# Mutating an antibody Fv against a Bacillus tetratricopeptide repeat protein

The target is a tetratricopeptide repeat protein from Bacillus halotolerans, possibly a single domain: MKKGLQDAFKIGKKYLIATFHMNLGIVYRSVGQYDLSIQNLMKALQVFQEEKHIFKSKTLFNLFHVLAQKGEMNKALLYFEQGSAIVLRNNDYEYQAKFKLLKGLYFPMKMFL

The starting Fv, with heavy (HC) and light (LC) chains each numbered sequentially: VH: DVQLQESGPSLVKPSQTLSLTCSVTGDSILYLSSSWIRKFPGNRLEYMGFVFSDGSTFYNPSLKSRISITRDTSKNQYYLDLNSVTTEDTATYYCANLLDGYWGQGTLVTVSA VL: DIVLTQSPATLSVTPGNSVSLSCRASQSVEDLLHWYQQKSHESPRLLIKYATTLVSGIPSRFSGSGSGTDFTLSINSVETEDFGMYFCQQLYPLLRTFGGGTKLEIK

Folding the sequences together gives this model.
Amino acid sequence: MKKGLQDAFKIGKKYLIATFHMNLGIVYRSVGQYDLSIQNLMKALQVFQEEKHIFKSKTLFNLFHVLAQKGEMNKALLYFEQGSAIVLRNNDYEYQAKFKLLKGLYFPMKMFL
Amino acid sequence: DVQLQESGPSLVKPSQTLSLTCSVTGDSILYLSSSWIRKFPGNRLEYMGFVFSDGSTFYNPSLKSRISITRDTSKNQYYLDLNSVTTEDTATYYCANLLDGYWGQGTLVTVSA
Amino acid sequence: DIVLTQSPATLSVTPGNSVSLSCRASQSVEDLLHWYQQKSHESPRLLIKYATTLVSGIPSRFSGSGSGTDFTLSINSVETEDFGMYFCQQLYPLLRTFGGGTKLEIK
Repeated sequence: MKKGLQDAFKIGKKYLIATFHMNLGIVYRSVGQYDLSIQNLMKALQVFQEEKHIFKSKTLFNLFHVLAQKGEMNKALLYFEQGSAIVLRNNDYEYQAKFKLLKGLYFPMKMFL
Repeated sequence: DVQLQESGPSLVKPSQTLSLTCSVTGDSILYLSSSWIRKFPGNRLEYMGFVFSDGSTFYNPSLKSRISITRDTSKNQYYLDLNSVTTEDTATYYCANLLDGYWGQGTLVTVSA
Repeated sequence: DIVLTQSPATLSVTPGNSVSLSCRASQSVEDLLHWYQQKSHESPRLLIKYATTLVSGIPSRFSGSGSGTDFTLSINSVETEDFGMYFCQQLYPLLRTFGGGTKLEIK
């Protein structure tokens, strides 16, 4: 009983810290600090991916966004591949639209291939 | 579990179009991405092209003018068309989800007069 | 193109001994690398994802290490069922590339 509650509190703290990193990553992107944005988003993704948290797709979207803005197009598309599948499966119409719009902005077609 | 199965002709004449089908079970291709890969005699693997879950495609530049990858989400199938084949296109052809590492069994296609 | 160079091309080993297989990338792929096993007449089987993560159902004698440009697949105490081809794959979507493979064979 006591160990189960301690484990639950540790997991809750882990998610709170990860959510802070995700939000800080979003703010760093908005002010043009792309490397700090990616660093924080990757910390959040590690937690949300490992625990299959609902914020995984939002974190992937923000990684896609900041990597596209930084010009790291190949890695940006990796996060698009992962995140767009999740939001389609979950019927997340808001983020489906966000992924589609952002992809069209930075990747206006079947591109440089 | 996701399963992929290639099908199509095993013999194609030079200058014709090679057409293959990848049938997917265990998940909807609405939520998946897929690639076509070929293995030449001598075991060299070549990435041919890729389709994202949103239906957009990328092709290996060496094949861009000859290759087309399409899908039919109602049949849960991907298709490969490779135009104007030569004997150098003789290979085992695979469809795969390379992000998650699911591969079909492969189908040998021989291009011979 | 990101070139993946695997070495050795062939590795002969007596069952029970341990081996390491090398994959080197021409530029950093970070941890975006998969390892596969392919036995004769079978489809490729994913062993290690993202350089170090053992896939569920793969025996614990398999492990992956490395990041950036240098990657290693290790097999502790090789068993007879482990003989076959091993190849690496990098995950960047615009042009995914593969190593030339290492054939693991009985000594």

Every structure and every effect on binding below is a computed prediction, with no laboratory measurement behind it.

## 1. HC Ser53→Thr + LC Asp31→Lys

HC Ser53 hydrogen-bonds to target Ser84, while LC Asp31 has no stable contact. The variant is predicted to bind less tightly than the starting design, which remains the current lead.

Thr53 keeps the bond and reaches target Leu88, and Lys31 finds no partner. The backbone of LC Leu94 loses its hydrogen bond to target Asn74, which may contribute.

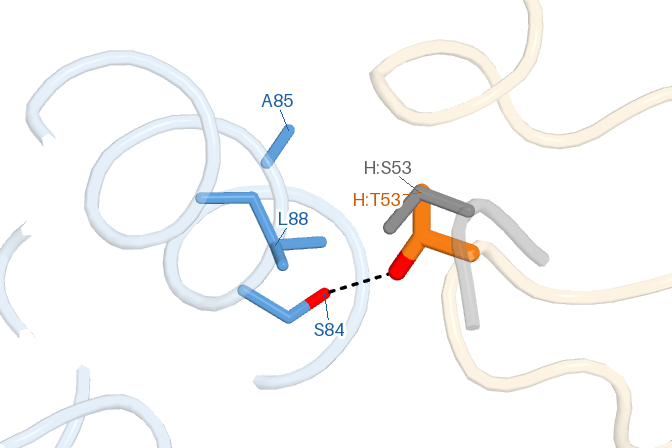
HC Ser53→Thr near target Ser84, Ala85 and Leu88, with the old side chain gray, the new one orange and target residues blue. In every panel, a dashed line is a polar contact in that particular model; only those that persist from model to model count as bonds in the text.

## 2. HC Phe50→Leu + LC Pro93→Glu

HC Phe50 rests against target Glu81, and LC Pro93 against Asn74, Leu77 and Leu78. Predicted binding weakens, and the candidate is dropped.

Leu50 still meets Glu81, but Glu93 only grazes Asn74. Trading a nonpolar ring for a carboxylate beside the target's leucines plausibly costs packing.

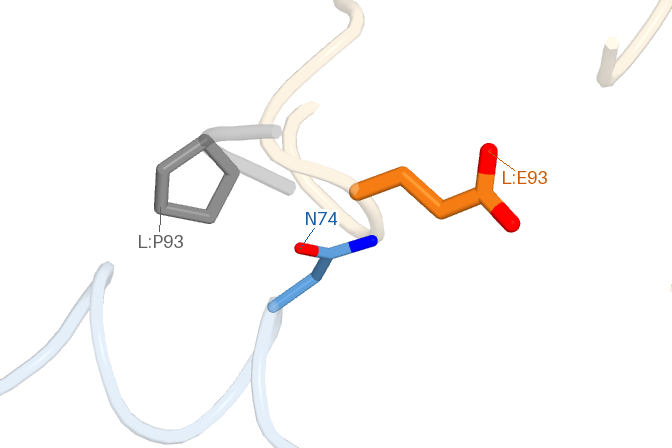
LC Pro93→Glu near target Asn74, with the old binder superposed on the new pose.

## 3. HC Ser56→Asp + LC Pro93→Glu

HC Ser56 hydrogen-bonds to target Lys103, and LC Pro93 covers Asn74, Leu77 and Leu78. The computed effect on binding is unfavorable, so the lead stands.

Asp56 forms a salt bridge with Lys103, but Glu93 again gives up the leucines. LC Tyr92 also leaves target Asn74 and Lys75, and LC Glu30 sits near the like-charged target Glu72. These changes may outweigh the new ion pair.

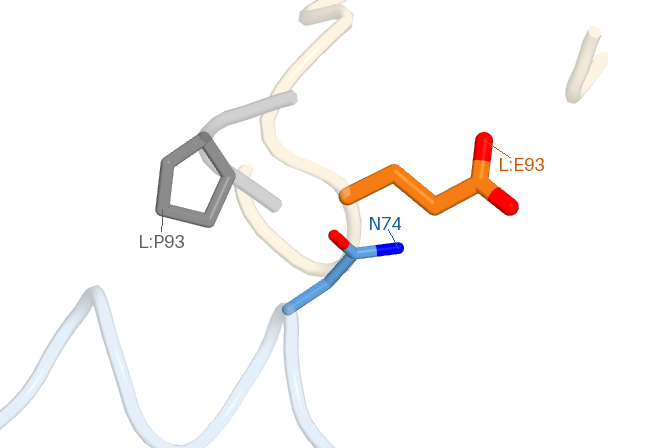
LC Pro93→Glu beside target Asn74, with the old binder overlaid on the new pose.

## 4. HC Ser53→Thr + HC Ser56→Asp

These serines hydrogen-bond to target Ser84 and Lys103, respectively. The complex is predicted to be less tight than the lead's, and neither mutation is kept.

Thr53 retains its bond and touches target Ala85, while Asp56 pairs with Lys103. Both look reasonable locally, but LC Tyr92 loses target Asn74 and LC Pro93 loses Leu77, suggesting a cost elsewhere in the interface.

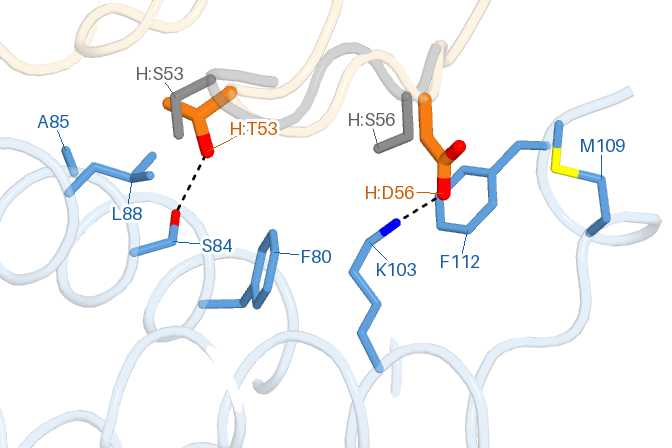
HC Ser53→Thr + HC Ser56→Asp among target residues including Phe80, Ser84, Ala85 and Lys103.

## 5. HC Tyr31→Phe + HC Phe50→Ala + HC Thr57→His

HC Tyr31 lies against target Leu88 and Arg89, Phe50 meets Glu81, and Thr57 skims Lys110. Predicted binding strength falls sharply, and the lead is unchanged.

Phe31 keeps its neighbors and His57 brushes target Met111 and Phe112, but Ala50 loses contact. HC Phe52 leaves target Leu77 and Phe80, and HC Ser53 loses its bond to Ser84. Alanine may be too small to support this loop, although the mutations are not tested separately.

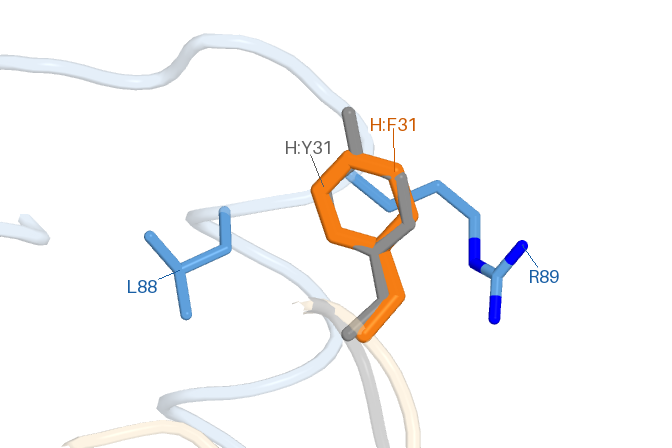
HC Tyr31→Phe with target Leu88 and Arg89.

## 6. HC Phe50→Leu + HC Ser53→Thr + LC Tyr92→Asp

HC Phe50 contacts target Glu81, HC Ser53 bonds to Ser84, and LC Tyr92 lies along Asn74 and Lys75. The predicted effect is favorable, and this candidate becomes the current lead.

Thr53 keeps its bond and adds packing with target Leu88, but Leu50 hardly reaches Glu81, Asp92 has no stable partner, and LC Leu94 loses its backbone bond to Asn74. The contacts do not explain the gain. Both HC mutations appeared in weaker candidates, so Asp92 or the combination may be responsible.

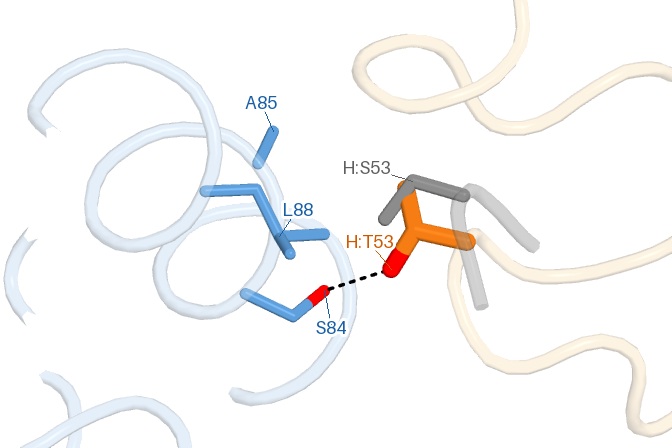
HC Ser53→Thr beside target Ser84, Ala85 and Leu88.

## 7. HC Gly55→Glu + HC Phe58→Tyr

In the new lead, HC Gly55 grazes target Met109, and Phe58 rests on Met111 and Leu113. The variant is predicted to bind about as tightly as the lead and is not adopted.

Neither new residue holds a contact, and HC Phe52 also loses Met111. This edge of the interface appears to contribute little.

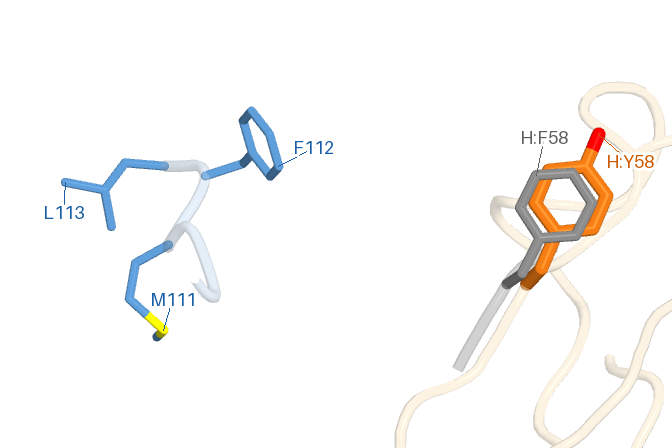
HC Phe58→Tyr near target Met111, Phe112 and Leu113.

## 8. HC Ser34→Ala + LC Pro93→Glu

HC Ser34 has no stable contact, and LC Pro93 now only brushes target Asn74. Predicted binding strengthens, and both mutations enter the lead.

Ala34 stays clear of the target and Glu93 skims Leu78. Elsewhere, HC Leu50 settles against target Glu81, LC Tyr50 against Gln49 and LC Leu94 against Leu78, while HC contacts with Met109 and Met111 lapse. Unlike in candidates 2 and 3, Pro93 has little packing to lose, which may explain why glutamate is now acceptable.

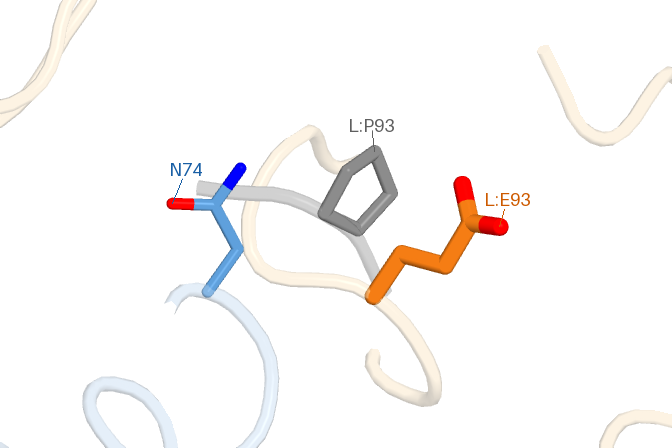
LC Pro93→Glu near target Asn74.

## 9. HC Tyr31→Phe + HC Leu99→Ser + LC Asp92→Pro

HC Tyr31 contacts target Leu88 and Arg89, HC Leu99 covers Glu81 and Gln82, and LC Asp92 now forms a salt bridge with Lys75. The computed effect is strongly unfavorable, and the lead stands.

Phe31 preserves its packing, but Ser99 scarcely reaches Glu81 and Pro92 only skims Lys75 and Leu78. Losing a bulky side chain and an ion pair together is a likely cause.

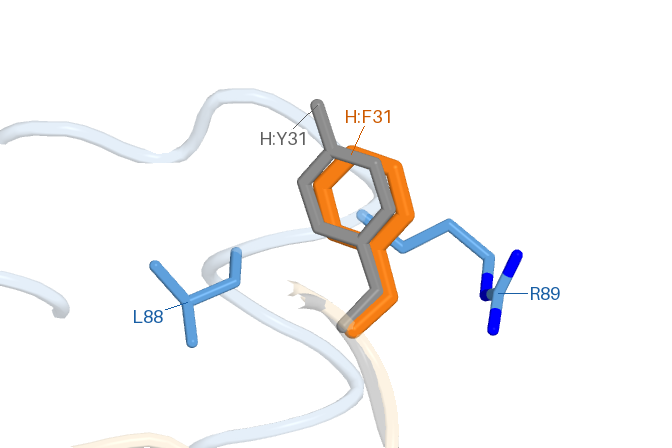
HC Tyr31→Phe against target Leu88 and Arg89.

## 10. HC Phe52→Leu + LC Tyr50→Leu

HC Phe52 spans target Leu77, Phe80 and Glu81, while LC Tyr50 touches and hydrogen-bonds to Gln49. The complex is predicted to be about as tight as the lead's, so nothing is carried forward.

HC Leu52 keeps Phe80 and Glu81, whereas LC Leu50 nearly loses Gln49. New backbone hydrogen bonds from HC Thr57 to target Met109 and Met111 may compensate.

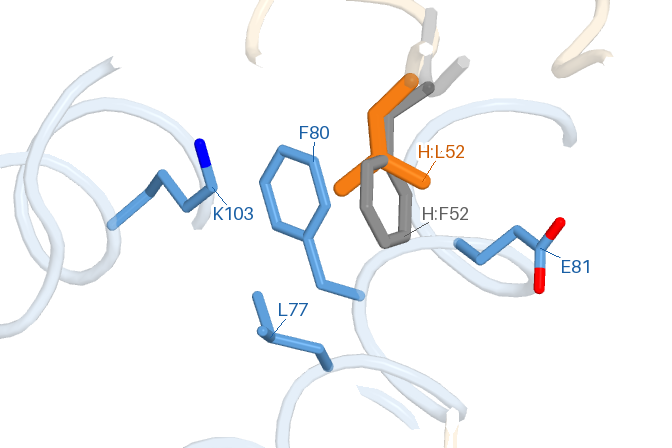
HC Phe52→Leu with target Leu77, Phe80, Glu81 and Lys103.

## 11. LC Leu91→Val + LC Leu95→Pro

LC Leu91 grazes target Leu78, and Leu95 makes no stable contact. Predicted binding strength grows, and this candidate becomes the lead.

The new residues touch no more than the old ones, but LC Asp92 now packs against target Lys75, and LC Glu93 against Asn74 and Lys75. Branched valine and cyclic proline restrict the backbone, so the pair may hold this loop in a better shape.

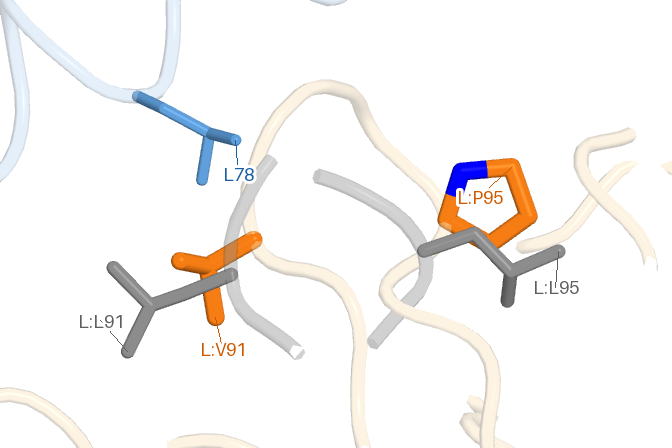
LC Leu91→Val + LC Leu95→Pro near target Leu78.

## 12. HC Tyr31→His + LC Arg96→Gln

HC Tyr31 meets target Leu88 and Arg89, and LC Arg96 forms a salt bridge with Glu81. The predicted effect is roughly neutral, and the lead is retained.

His31 keeps only Leu88, and Gln96 merely brushes target Leu78. The salt bridge seems dispensable here, perhaps because much of its benefit goes to stripping water from the charges.

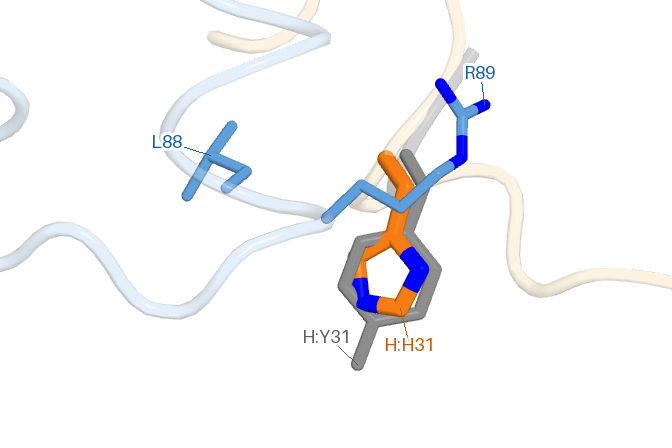
HC Tyr31→His near target Leu88 and Arg89.

## 13. HC Leu50→Asn + LC Arg96→Phe

Both old residues engage target Glu81, HC Leu50 by packing and LC Arg96 by charge. The variant is predicted to bind less tightly than the lead and is set aside.

Asn50 hardly touches Glu81, Phe96 lies against Leu78, and LC Asp92 loses its packing with Lys75. Since glutamine was tolerated at 96, the cost may come from a nonpolar ring near Glu81 or from losing Leu50.

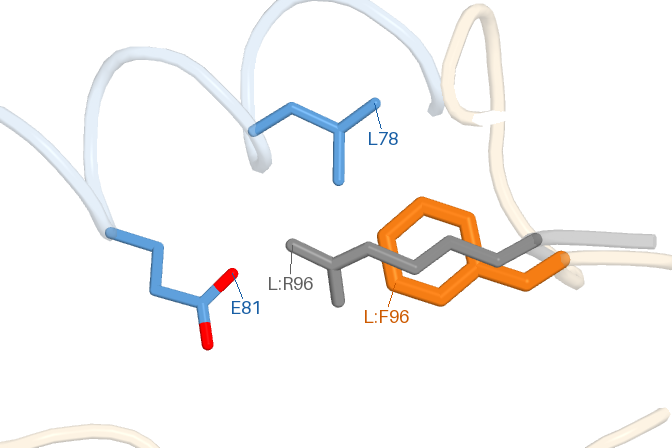
LC Arg96→Phe with target Leu78 and Glu81.

## 14. LC Leu32→Phe + LC Asp92→Asn

LC Leu32 contacts target Met42, while Asp92 packs and pairs with Lys75. Predicted binding holds about level, and the lead stays.

Phe32 keeps Met42, and Asn92 only skims Lys75 and Leu78. A small polar residue may suffice at 92, unless the larger ring at 32 masks a loss.

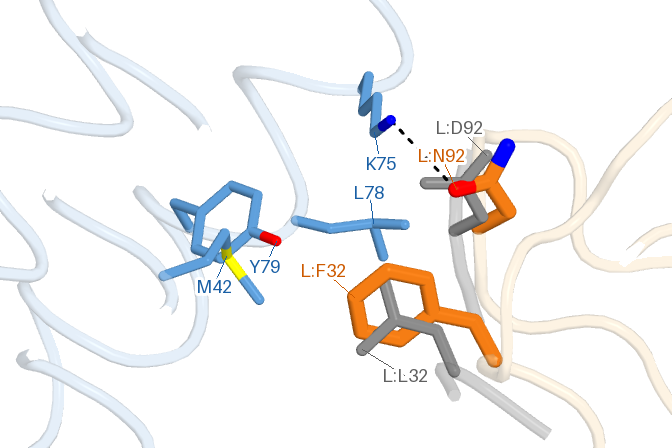
LC Asp92→Asn + LC Leu32→Phe with target Met42, Lys75, Leu78 and Tyr79.

## 15. HC Ser33→Arg + HC Phe52→Glu

HC Ser33 touches and hydrogen-bonds to target Glu81, and Phe52 covers Leu77, Phe80 and Glu81. The computed effect is strongly unfavorable, and the candidate is discarded.

The variant cannot be placed reliably, so its contacts are unknown. Arginine may be too large for the serine's space, and glutamate would bring negative charge to a nonpolar patch beside Glu81.

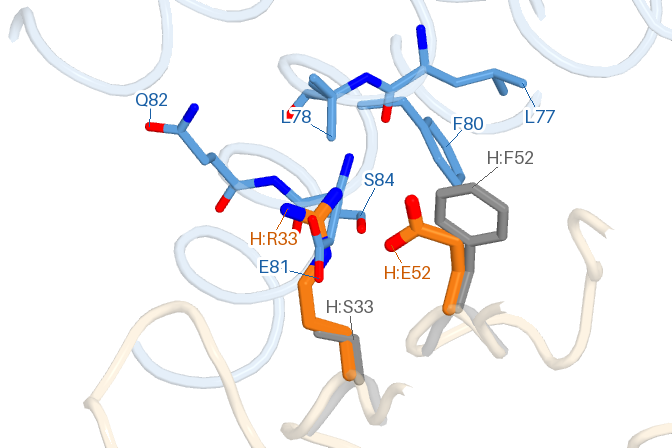
HC Phe52→Glu + HC Ser33→Arg, superposed on the earlier design's pose, near target Leu77, Phe80 and Glu81.

## 16. LC Asp92→Leu + LC Arg96→Tyr

LC Asp92 and Arg96 form salt bridges with target Lys75 and Glu81, respectively. The complex is predicted to be far weaker than the lead's, and neither mutation is kept.

Leu92 still packs against Lys75, Tyr96 only brushes Leu78 and Glu81, and LC Leu94 loses Leu78. Each bridge was expendable in a candidate carrying an amide there, so losing both, or introducing these less polar side chains, probably does the damage.

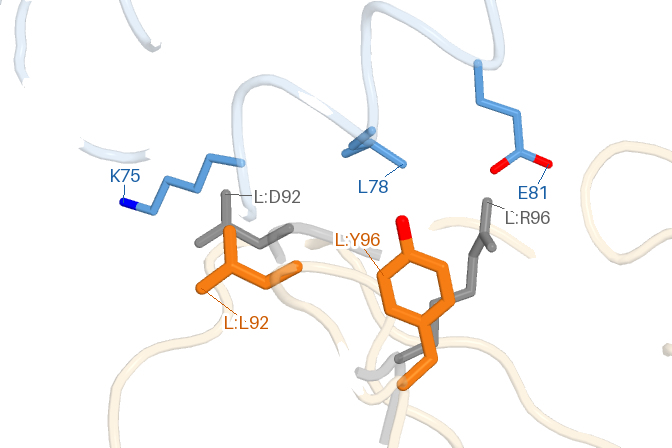
LC Asp92→Leu + LC Arg96→Tyr with target Lys75, Leu78 and Glu81.

## What the predictions favor

The best design is candidate 11, predicted to bind far better than the start, with a confidently modelled interface. It carries HC Ser34→Ala + Phe50→Leu + Ser53→Thr and LC Leu91→Val + Tyr92→Asp + Pro93→Glu + Leu95→Pro.

Its sequence is: VH: DVQLQESGPSLVKPSQTLSLTCSVTGDSILYLSASWIRKFPGNRLEYMGLVFTDGSTFYNPSLKSRISITRDTSKNQYYLDLNSVTTEDTATYYCANLLDGYWGQGTLVTVSA VL: DIVLTQSPATLSVTPGNSVSLSCRASQSVEDLLHWYQQKSHESPRLLIKYATTLVSGIPSRFSGSGSGTDFTLSINSVETEDFGMYFCQQVDELPRTFGGGTKLEIK

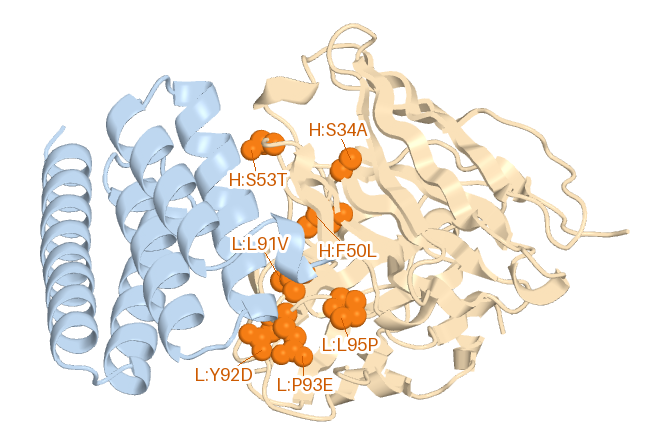
The final complex, with the target pale blue, the binder pale orange and side chains that differ from the start as orange spheres.

The predictions favor a binder that covers the target's helical surface from Asn74 to Arg89. Around target Leu77, Leu78, Phe80 and Glu81, they favor sizeable nonpolar side chains at HC 50, 52 and 99 and LC 94, with a small hydrogen-bonding serine at HC 33. HC Thr53 suits target Ser84 and Leu88, and a ring at HC 31 also covers Leu88.

Complementary charges complete the modelled interface: HC Asp27 with target Arg89, HC Asp54 with Lys103, LC Asp92 with Lys75 and LC Arg96 with Glu81. The first two were never varied, and the last two tolerate amides. LC Val91 and Pro95 are favored as a pair, probably for loop shape.

Because every candidate combines mutations, the warnings apply to combinations. The predictions disfavor those that shrink HC 50 to alanine or asparagine, shrink HC 99 to serine, or charge HC 33 and 52. They also disfavor those that place leucine or proline at LC 92, or an aromatic ring at LC 96.